A tryptophan, flanked by a valine and two acidic residues, marks one end of the binding site on this target, a CdiI immunity protein domain-containing protein from Erwiniaceae. The rest of the site is mostly helical and mixes hydrophobic and charged side chains.

Target sequence: MKKYESMRLFFKIFFGQDAEVWGETYQEIIDAYVVFQDGVDEQLIVEVDDFLACYPDNSSAKPALEKFCGGMSYLRPSPVEFLIWLSAYLKQKREAQ

Starting minibinder, 91 residues: PIIKFGIFSVEGNTLTIPQDENIYNVEEMFSKESLELLKILFADKYGLNAEDLKVEFKDDADEFKDEKQYRKFAAAAEAIIDVTKEDLENQ

Predicted complex (target, then binder):
């Protein structure tokens, strides 16, 4: 499996051109992901955490997201802040189950 | 563990794709090439050999009860096919 493949697929499905089918807010989109997956993909959490360890600031994270995930420079408040939130939220949803 | 990626599932060496013969002809959505790409991605995800992975279309009308569920399925399928195709082109 290529590096960050679960992240790449996740972003392509849920944050791609049809993202509105999943929700209007980041939280709504992730909630829809959990329902769609019937849970949280542990590999996604592992990859997001590894990505943040390797690319801990936006100047390094933005080029890496372009390289491995095909973009995502629009993530708010910033890619790193979004990924920190995403990791925490996914762990919360995993533990609530 | 079984990952229910939307309406796709893998158990053993079987990739199950839901369909509804009466509303959506899901089997005709997939070219032979697209099915092979799906098998490659899911086999890699589950640590299986893609050549051993069989595709089964299973009738599941509840998964396609409305247009929104169909759009979710289509978005997921298209993304999976695109990612797998991009990966093969970069080898």
């Amino acid at each position: 499996m290529k590096k960050y493949e679960s992240m790449r697929l996740f972003f392509k499905i849920f944050f791609g051109q049809d993202a509105e089918v999943w929700g209007e807010t980041y939280q709504e989109i992730i909630d829809a992901y959990v329902v769609f997956q019937d849970g949280v993909d542990e590999q996604l959490i592992v990859e997001v955490d590894d990505f943040l360890a390797c690319y801990p600031d936006n100047s390094s994270a933005k080029p890496a997201l372009e390289k491995f995930c095909g973009g995502m420079s629009y993530l708010r408040p910033s890619p790193v802040e979004f990924l920190i939130w995403l990791s925490a939220y996914l762990k919360q949803k995993r533990e609530a189950q | 563990p079984i990952i229910k990626f939307g309406i796709f599932s893998v158990e053993g060496n079987t990739l199950t794709i839901p369909q509804d013969e009466n509303i959506y002809n899901v089997e005709e959505m997939f070219s032979k090439e697209s099915l092979e790409l799906l098998k490659i991605l899911f086999a890699d995800k589950y640590g299986l050999n893609a050549e051993d992975l069989k595709v089964e279309f299973k009738d599941d009308a509840d998964e396609f009860k409305d247009e929104k569920q169909y759009r979710k399925f289509a978005a997921a399928a298209e993304a999976i096919i695109d990612v797998t195709k991009e990966d093969l082109e970069n080898q």

The structures and all effects on binding come from a structure prediction model, so they are presumably sensible estimates, but none is measured.

The starting binder meets the target mainly through its second helix. Its Lys68, Arg71 and Lys72 gather around target Val21, while its Ala76, Ala79, Ile80 and Val83 cover a patch formed by target Leu9, Lys12, Ile13 and Phe36. Binder Glu86 and Asp87 face basic residues, and Phe5 reaches in from the first strand to target Leu9 and Ile13. Each variant is made from, and compared with, the best design so far, called the template.

## Glutamate 86 to aspartate

Binder Glu86, on the second helix, forms salt bridges with target Arg8 and Lys12. Shortening it to aspartate has a neutral predicted effect, and the starting design remains the template. Asp86 keeps the charge but only grazes Arg8, which suggests that these particular salt bridges are dispensable.

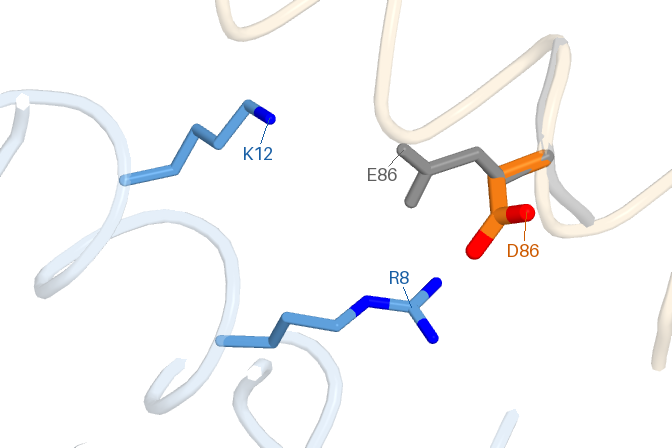
Glutamate 86 to aspartate beside target Arg8 and Lys12, with the old side chain in gray, the new one in orange and target residues in blue. The close-ups each come from a single predicted structure, whose polar contacts are dashed; the text follows the consensus of the predictions, so the two can differ.

## Aspartate 44 to glutamate

This variant lengthens Asp44, on the binder's first helix, which has no consistent contact with the target. The predicted effect is negligible, so the change is not kept. Glu44 just brushes target Met1, probably too lightly to matter.

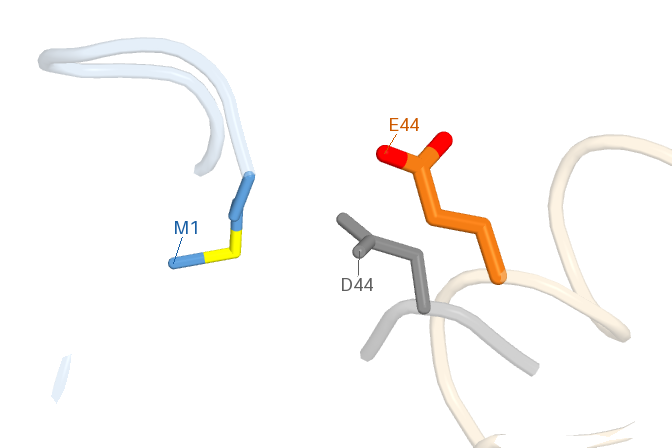
Aspartate 44 to glutamate, shown with target Met1.

## Isoleucine 3 to leucine

Ile3, on the binder's first strand, skims target Gln37 and Asp41. Exchanging it for its isomer leucine leaves predicted binding about the same, and the template stands. Leu3 has no lasting contact with the target, but there was apparently little to lose here.

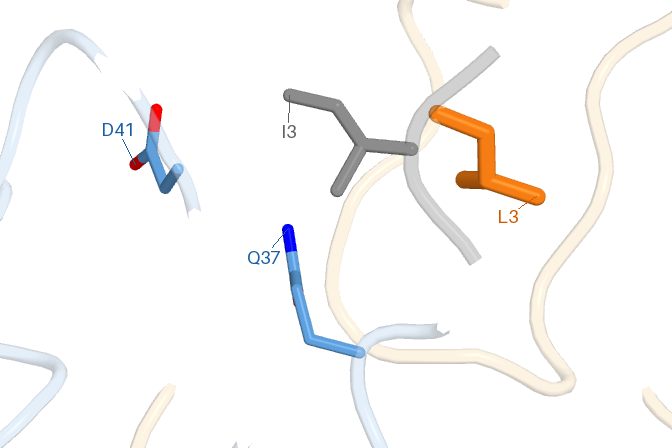
Isoleucine 3 to leucine, with target Gln37 and Asp41.

## Lysine 4 to tryptophan

Next along the strand, binder Lys4 lightly touches target Gln37 and Asp38. With a bulky tryptophan in its place, the predicted effect is neutral, and lysine stays. Trp4 rests against target Leu9, while binder Phe5 gains contact with target Phe36 and binder Arg71 forms a salt bridge with target Asp18. The contacts do not explain why these additions bring no benefit.

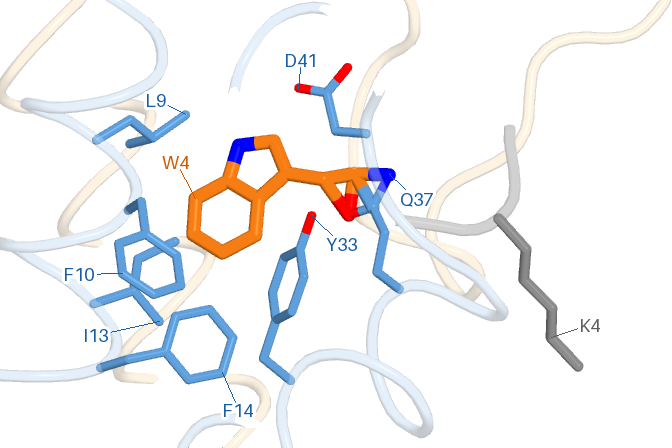
Lysine 4 to tryptophan, with the old binder laid onto the new pose, among target residues including Leu9, Ile13 and Gln37.

## Aspartate 87 to lysine

Binder Asp87, late in the second helix, lies against target Lys2 and pairs with Arg8, but also sits near the like charge of Glu5. Lysine reverses its charge. The predicted effect is negative, and the template keeps aspartate. The variant cannot be placed on the target with confidence, so its contacts are unknown. Repulsion from Lys2 and Arg8 plausibly outweighs any attraction to Glu5.

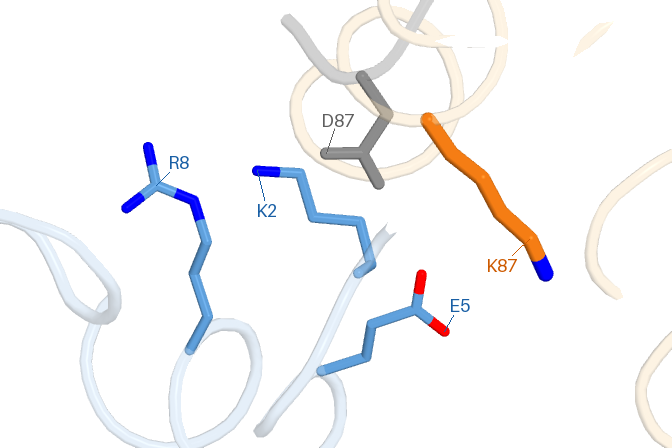
Aspartate 87 to lysine, with target Lys2, Glu5 and Arg8.

## Alanine 76 to glutamine

In the middle of the binder's second helix, Ala76 sits against target Ile13 and Phe36. A longer, polar glutamine makes no appreciable difference to predicted binding and is not adopted here. Gln76 touches the same residues, so there seems to be room for it. Elsewhere, target Asp18 gains a salt bridge with binder Arg71 and is no longer close to binder Glu78.

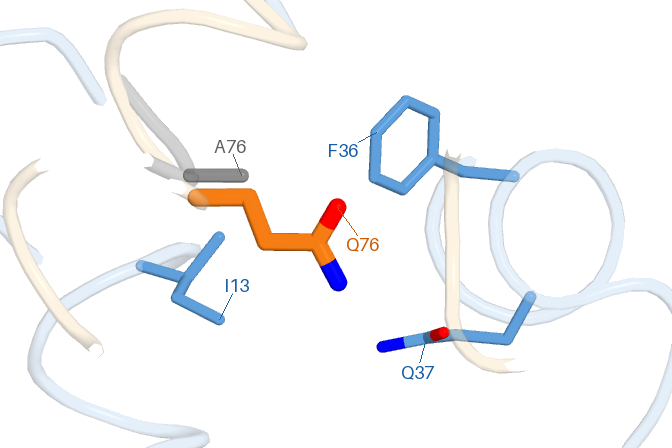
Alanine 76 to glutamine, with target Ile13, Phe36 and Gln37.

## Arginine 71 to isoleucine

Binder Arg71, on the second helix, makes a salt bridge with target Glu20 and leans on Val21. When isoleucine replaces it, the predicted effect is neutral, leaving the template as it is. Ile71 contacts target Asp18 and Val21, binder Val83 reaches target Glu5, and binder Glu78 no longer sits near Asp18. Packing and reduced repulsion may make up for the missing salt bridge.

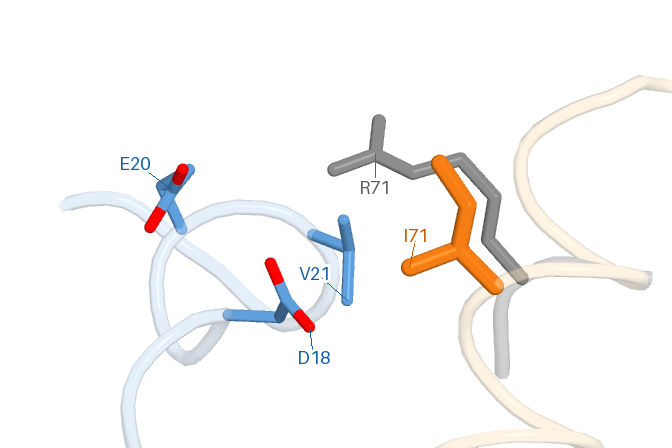
Arginine 71 to isoleucine, with target Asp18, Glu20 and Val21.

## Lysine 4 to arginine

Here binder Lys4, in glancing contact with target Gln37 and Asp38, becomes arginine, which spreads the same charge over a broader group. The prediction hardly moves, and the change is set aside. Arg4 only grazes target Phe36 and Gln37, apparently finding no acidic partner.

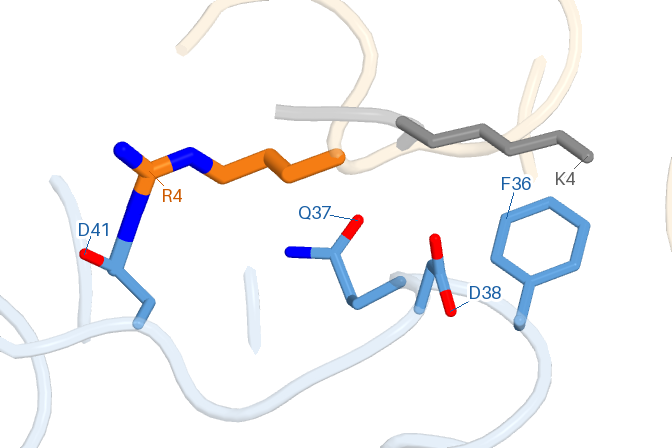
Lysine 4 to arginine, with target Phe36, Gln37, Asp38 and Asp41.

## Lysine 4 to leucine

Leucine removes the charge from the same binder position beside target Gln37 and Asp38. The predicted effect is again neutral, so Lys4 remains. Leu4 brushes Gln37, and binder Phe5 and Arg71 gain the same contacts as in the tryptophan variant. Since aromatic, basic and aliphatic side chains fare alike, this position probably contributes little.

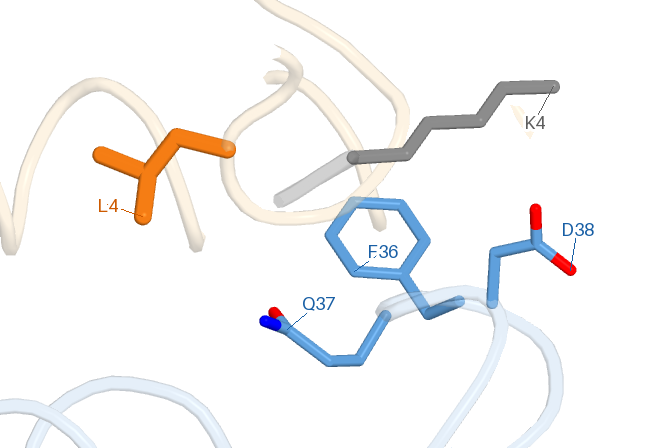
Lysine 4 to leucine, with target Phe36, Gln37 and Asp38.

## Leucine 41 to phenylalanine

Leu41, on the binder's first helix, makes no sustained contact with the target. Changing it to phenylalanine has a positive predicted effect, and this variant becomes the template. Phe41 reaches target Leu9, which binder Phe5, Ile80 and Val83 already contact in the starting design. The ring likely spans a gap that leucine cannot, burying more of this hydrophobic residue and drawing the first helix into the interface.

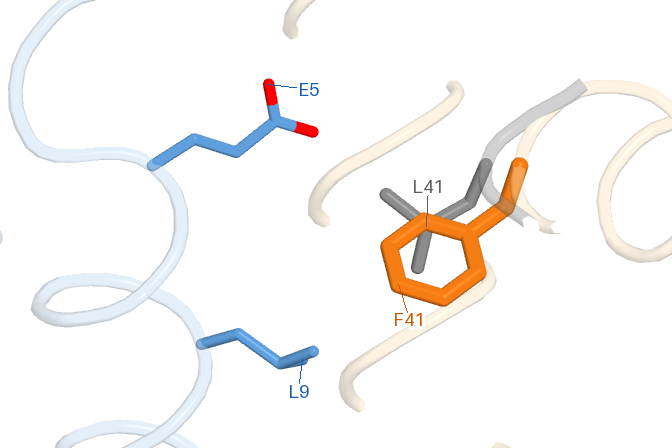
Leucine 41 to phenylalanine, with target Glu5 and Leu9.

## Aspartate 87 to glutamate

On the template carrying Phe41, this change lengthens binder Asp87, which touches target Lys2, pairs with Arg8 and lies near Glu5. Predicted binding is essentially unchanged, and aspartate is retained. Glu87 moves its salt bridge from Arg8 to Lys2 and remains close to Glu5. Taken with the lysine variant, this suggests that the negative charge matters more than which basic residue it pairs with.

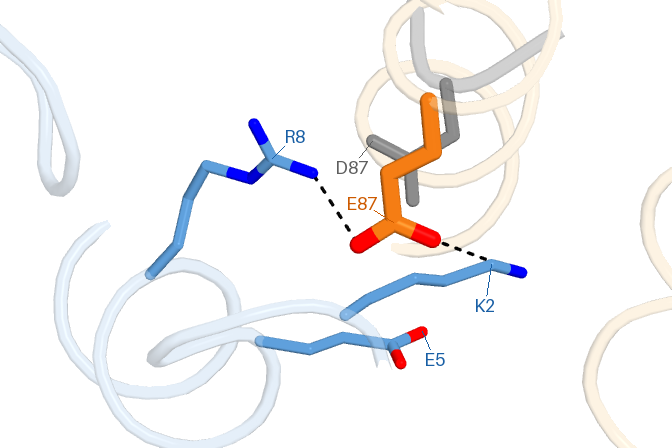
Aspartate 87 to glutamate, with target Lys2, Glu5 and Arg8.

## Alanine 76 to glutamine, alongside Phe41

Binder Ala76, against target Ile13 and Phe36, again becomes glutamine, now with Phe41 present. This time the predicted effect is positive, and Gln76 joins Phe41 in the template. It keeps alanine's partners, while binder Ile7 gains contact with target Phe36 and binder Phe5 loses its packing against target Gln37.

The longer side chain may fill the space over Ile13 and Phe36 more usefully once Phe41 holds Leu9, although the contacts do not establish this. A change that is neutral on one template can matter on another.

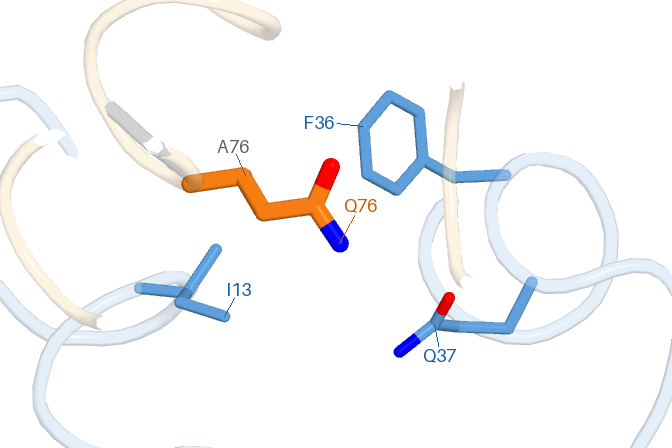
Alanine 76 to glutamine, drawn with target Ile13, Phe36 and Gln37.

## Phenylalanine 41 to aspartate

The ring of binder Phe41, which rests on target Leu9, gives way to a short acidic side chain. The effect on predicted binding is negative, and Phe41 stays. Binder Asp41 loses the Leu9 contact and puts its charge near target Glu5. Lost hydrophobic packing and added repulsion probably both contribute.

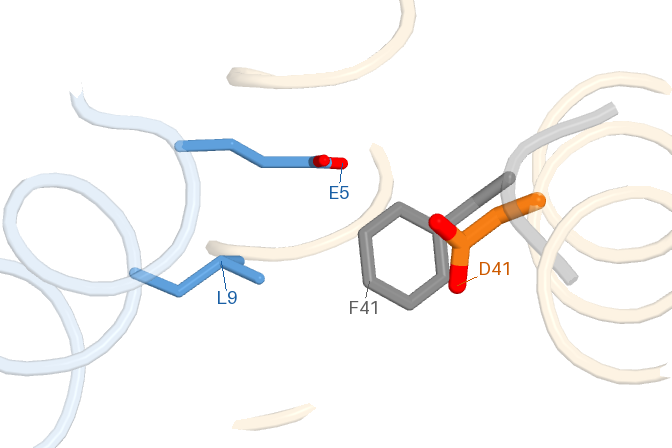
Phenylalanine 41 to aspartate, with target Glu5 and Leu9.

## Phenylalanine 41 to isoleucine

This variant replaces binder Phe41, over target Leu9, with another hydrophobic residue, isoleucine. The predicted effect is strongly negative, and the template is unchanged. No reliable arrangement of the complex emerges, so contacts cannot explain the size of the drop. Isoleucine is shorter and branches next to the backbone, which may fit this helix poorly. With leucine also trailing phenylalanine, the position seems to need the ring's reach and shape as well as hydrophobicity.

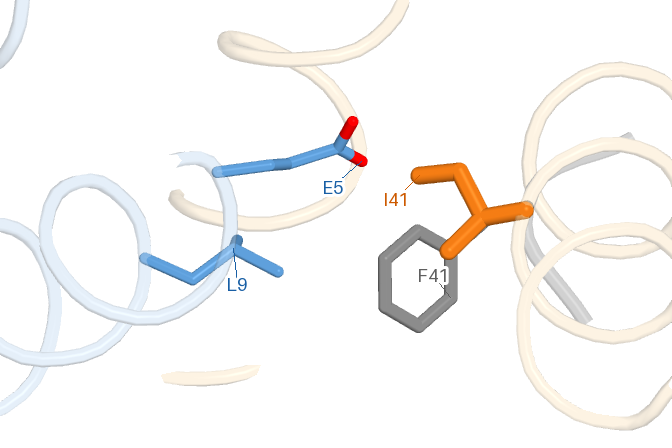
Phenylalanine 41 to isoleucine, with target Glu5 and Leu9.

## Glutamate 86 to arginine

Binder Glu86, the salt-bridge partner of target Arg8 and Lys12, takes the opposite charge. A negative predicted effect follows, so glutamate is kept. Arg86 merely skims target Met1, and binder Asp87 loses contact with target Lys2. Binder Asp82 now pairs with Lys12 and binder Phe5 regains target Gln37, but these do not compensate. Because aspartate also gave up the bridges, at no evident cost on the starting template, the likelier problem is a positive charge facing a basic surface.

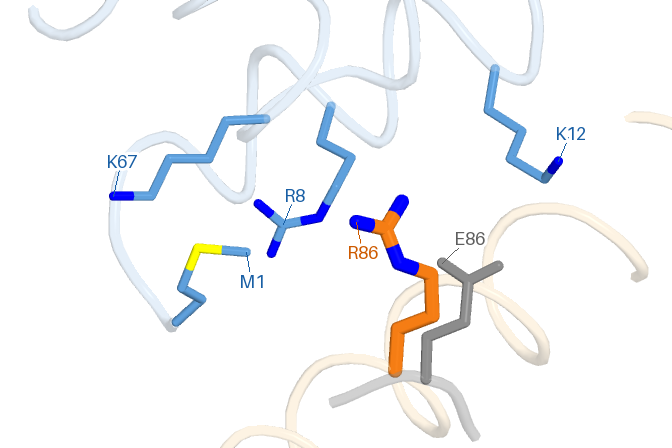
Glutamate 86 to arginine, with target Met1, Arg8, Lys12 and Lys67.

## Isoleucine 7 to phenylalanine

Ile7 sits in a binder loop after the first strand and touches target Phe36. For phenylalanine here, the predicted effect is positive, and the change is carried forward. Phe7 also lies against Phe36, while binder Gly6 loses a backbone hydrogen bond to target Gln37 and binder Ile80 loses contact with target Leu9. One aromatic ring against another may give a broader contact that outweighs those losses.

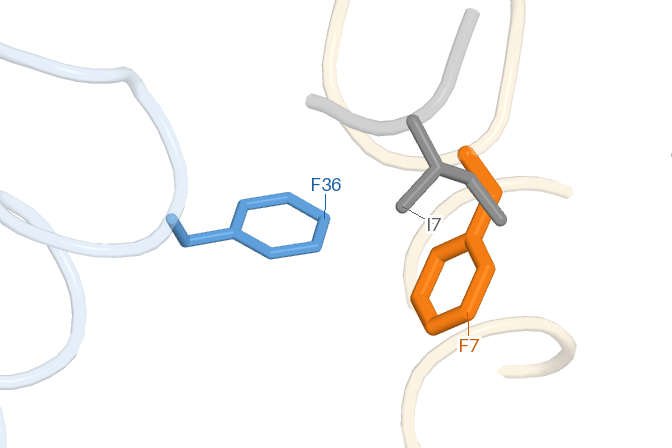
Isoleucine 7 to phenylalanine, with target Phe36.

## The best design and what the target wants

The best design combines leucine 41 to phenylalanine, alanine 76 to glutamine and isoleucine 7 to phenylalanine. Relative to the start, their joint predicted effect is strongly positive, and the interface is modelled with confidence.

Final sequence: PIIKFGFFSVEGNTLTIPQDENIYNVEEMFSKESLELLKIFFADKYGLNAEDLKVEFKDDADEFKDEKQYRKFAAQAEAIIDVTKEDLENQ

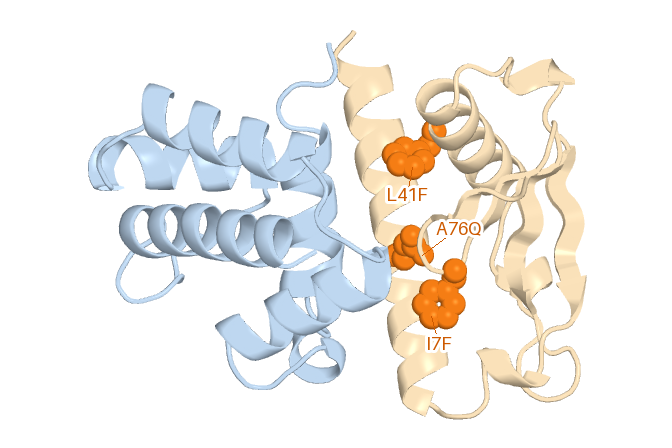
The whole final complex, with the target in pale blue, the binder in pale orange and the side chains that differ from the start as orange spheres.

The predictions favor a binder that covers the target's hydrophobic Leu9, Ile13 and Phe36. Phenylalanine is preferred at binder position 41, where it joins Phe5 on Leu9, and at position 7, where it meets Phe36. With Phe41 present, glutamine at 76 does better than alanine over Ile13 and Phe36. Binder Ala79 and Val83 complete this cover and Lys72 lies on target Val21 and Trp22, although no variant tests these residues or Phe5.

Opposite target Lys2, Arg8 and Lys12, the predictions favor acidic side chains at binder positions 86 and 87, with aspartate and glutamate about equal. Positions 3, 4, 44 and 71 tolerate the changes tried but gain nothing from them. The choices predicted to weaken binding are a positive charge at 86 or 87 and a smaller side chain, whether acidic or aliphatic, in place of the ring at 41.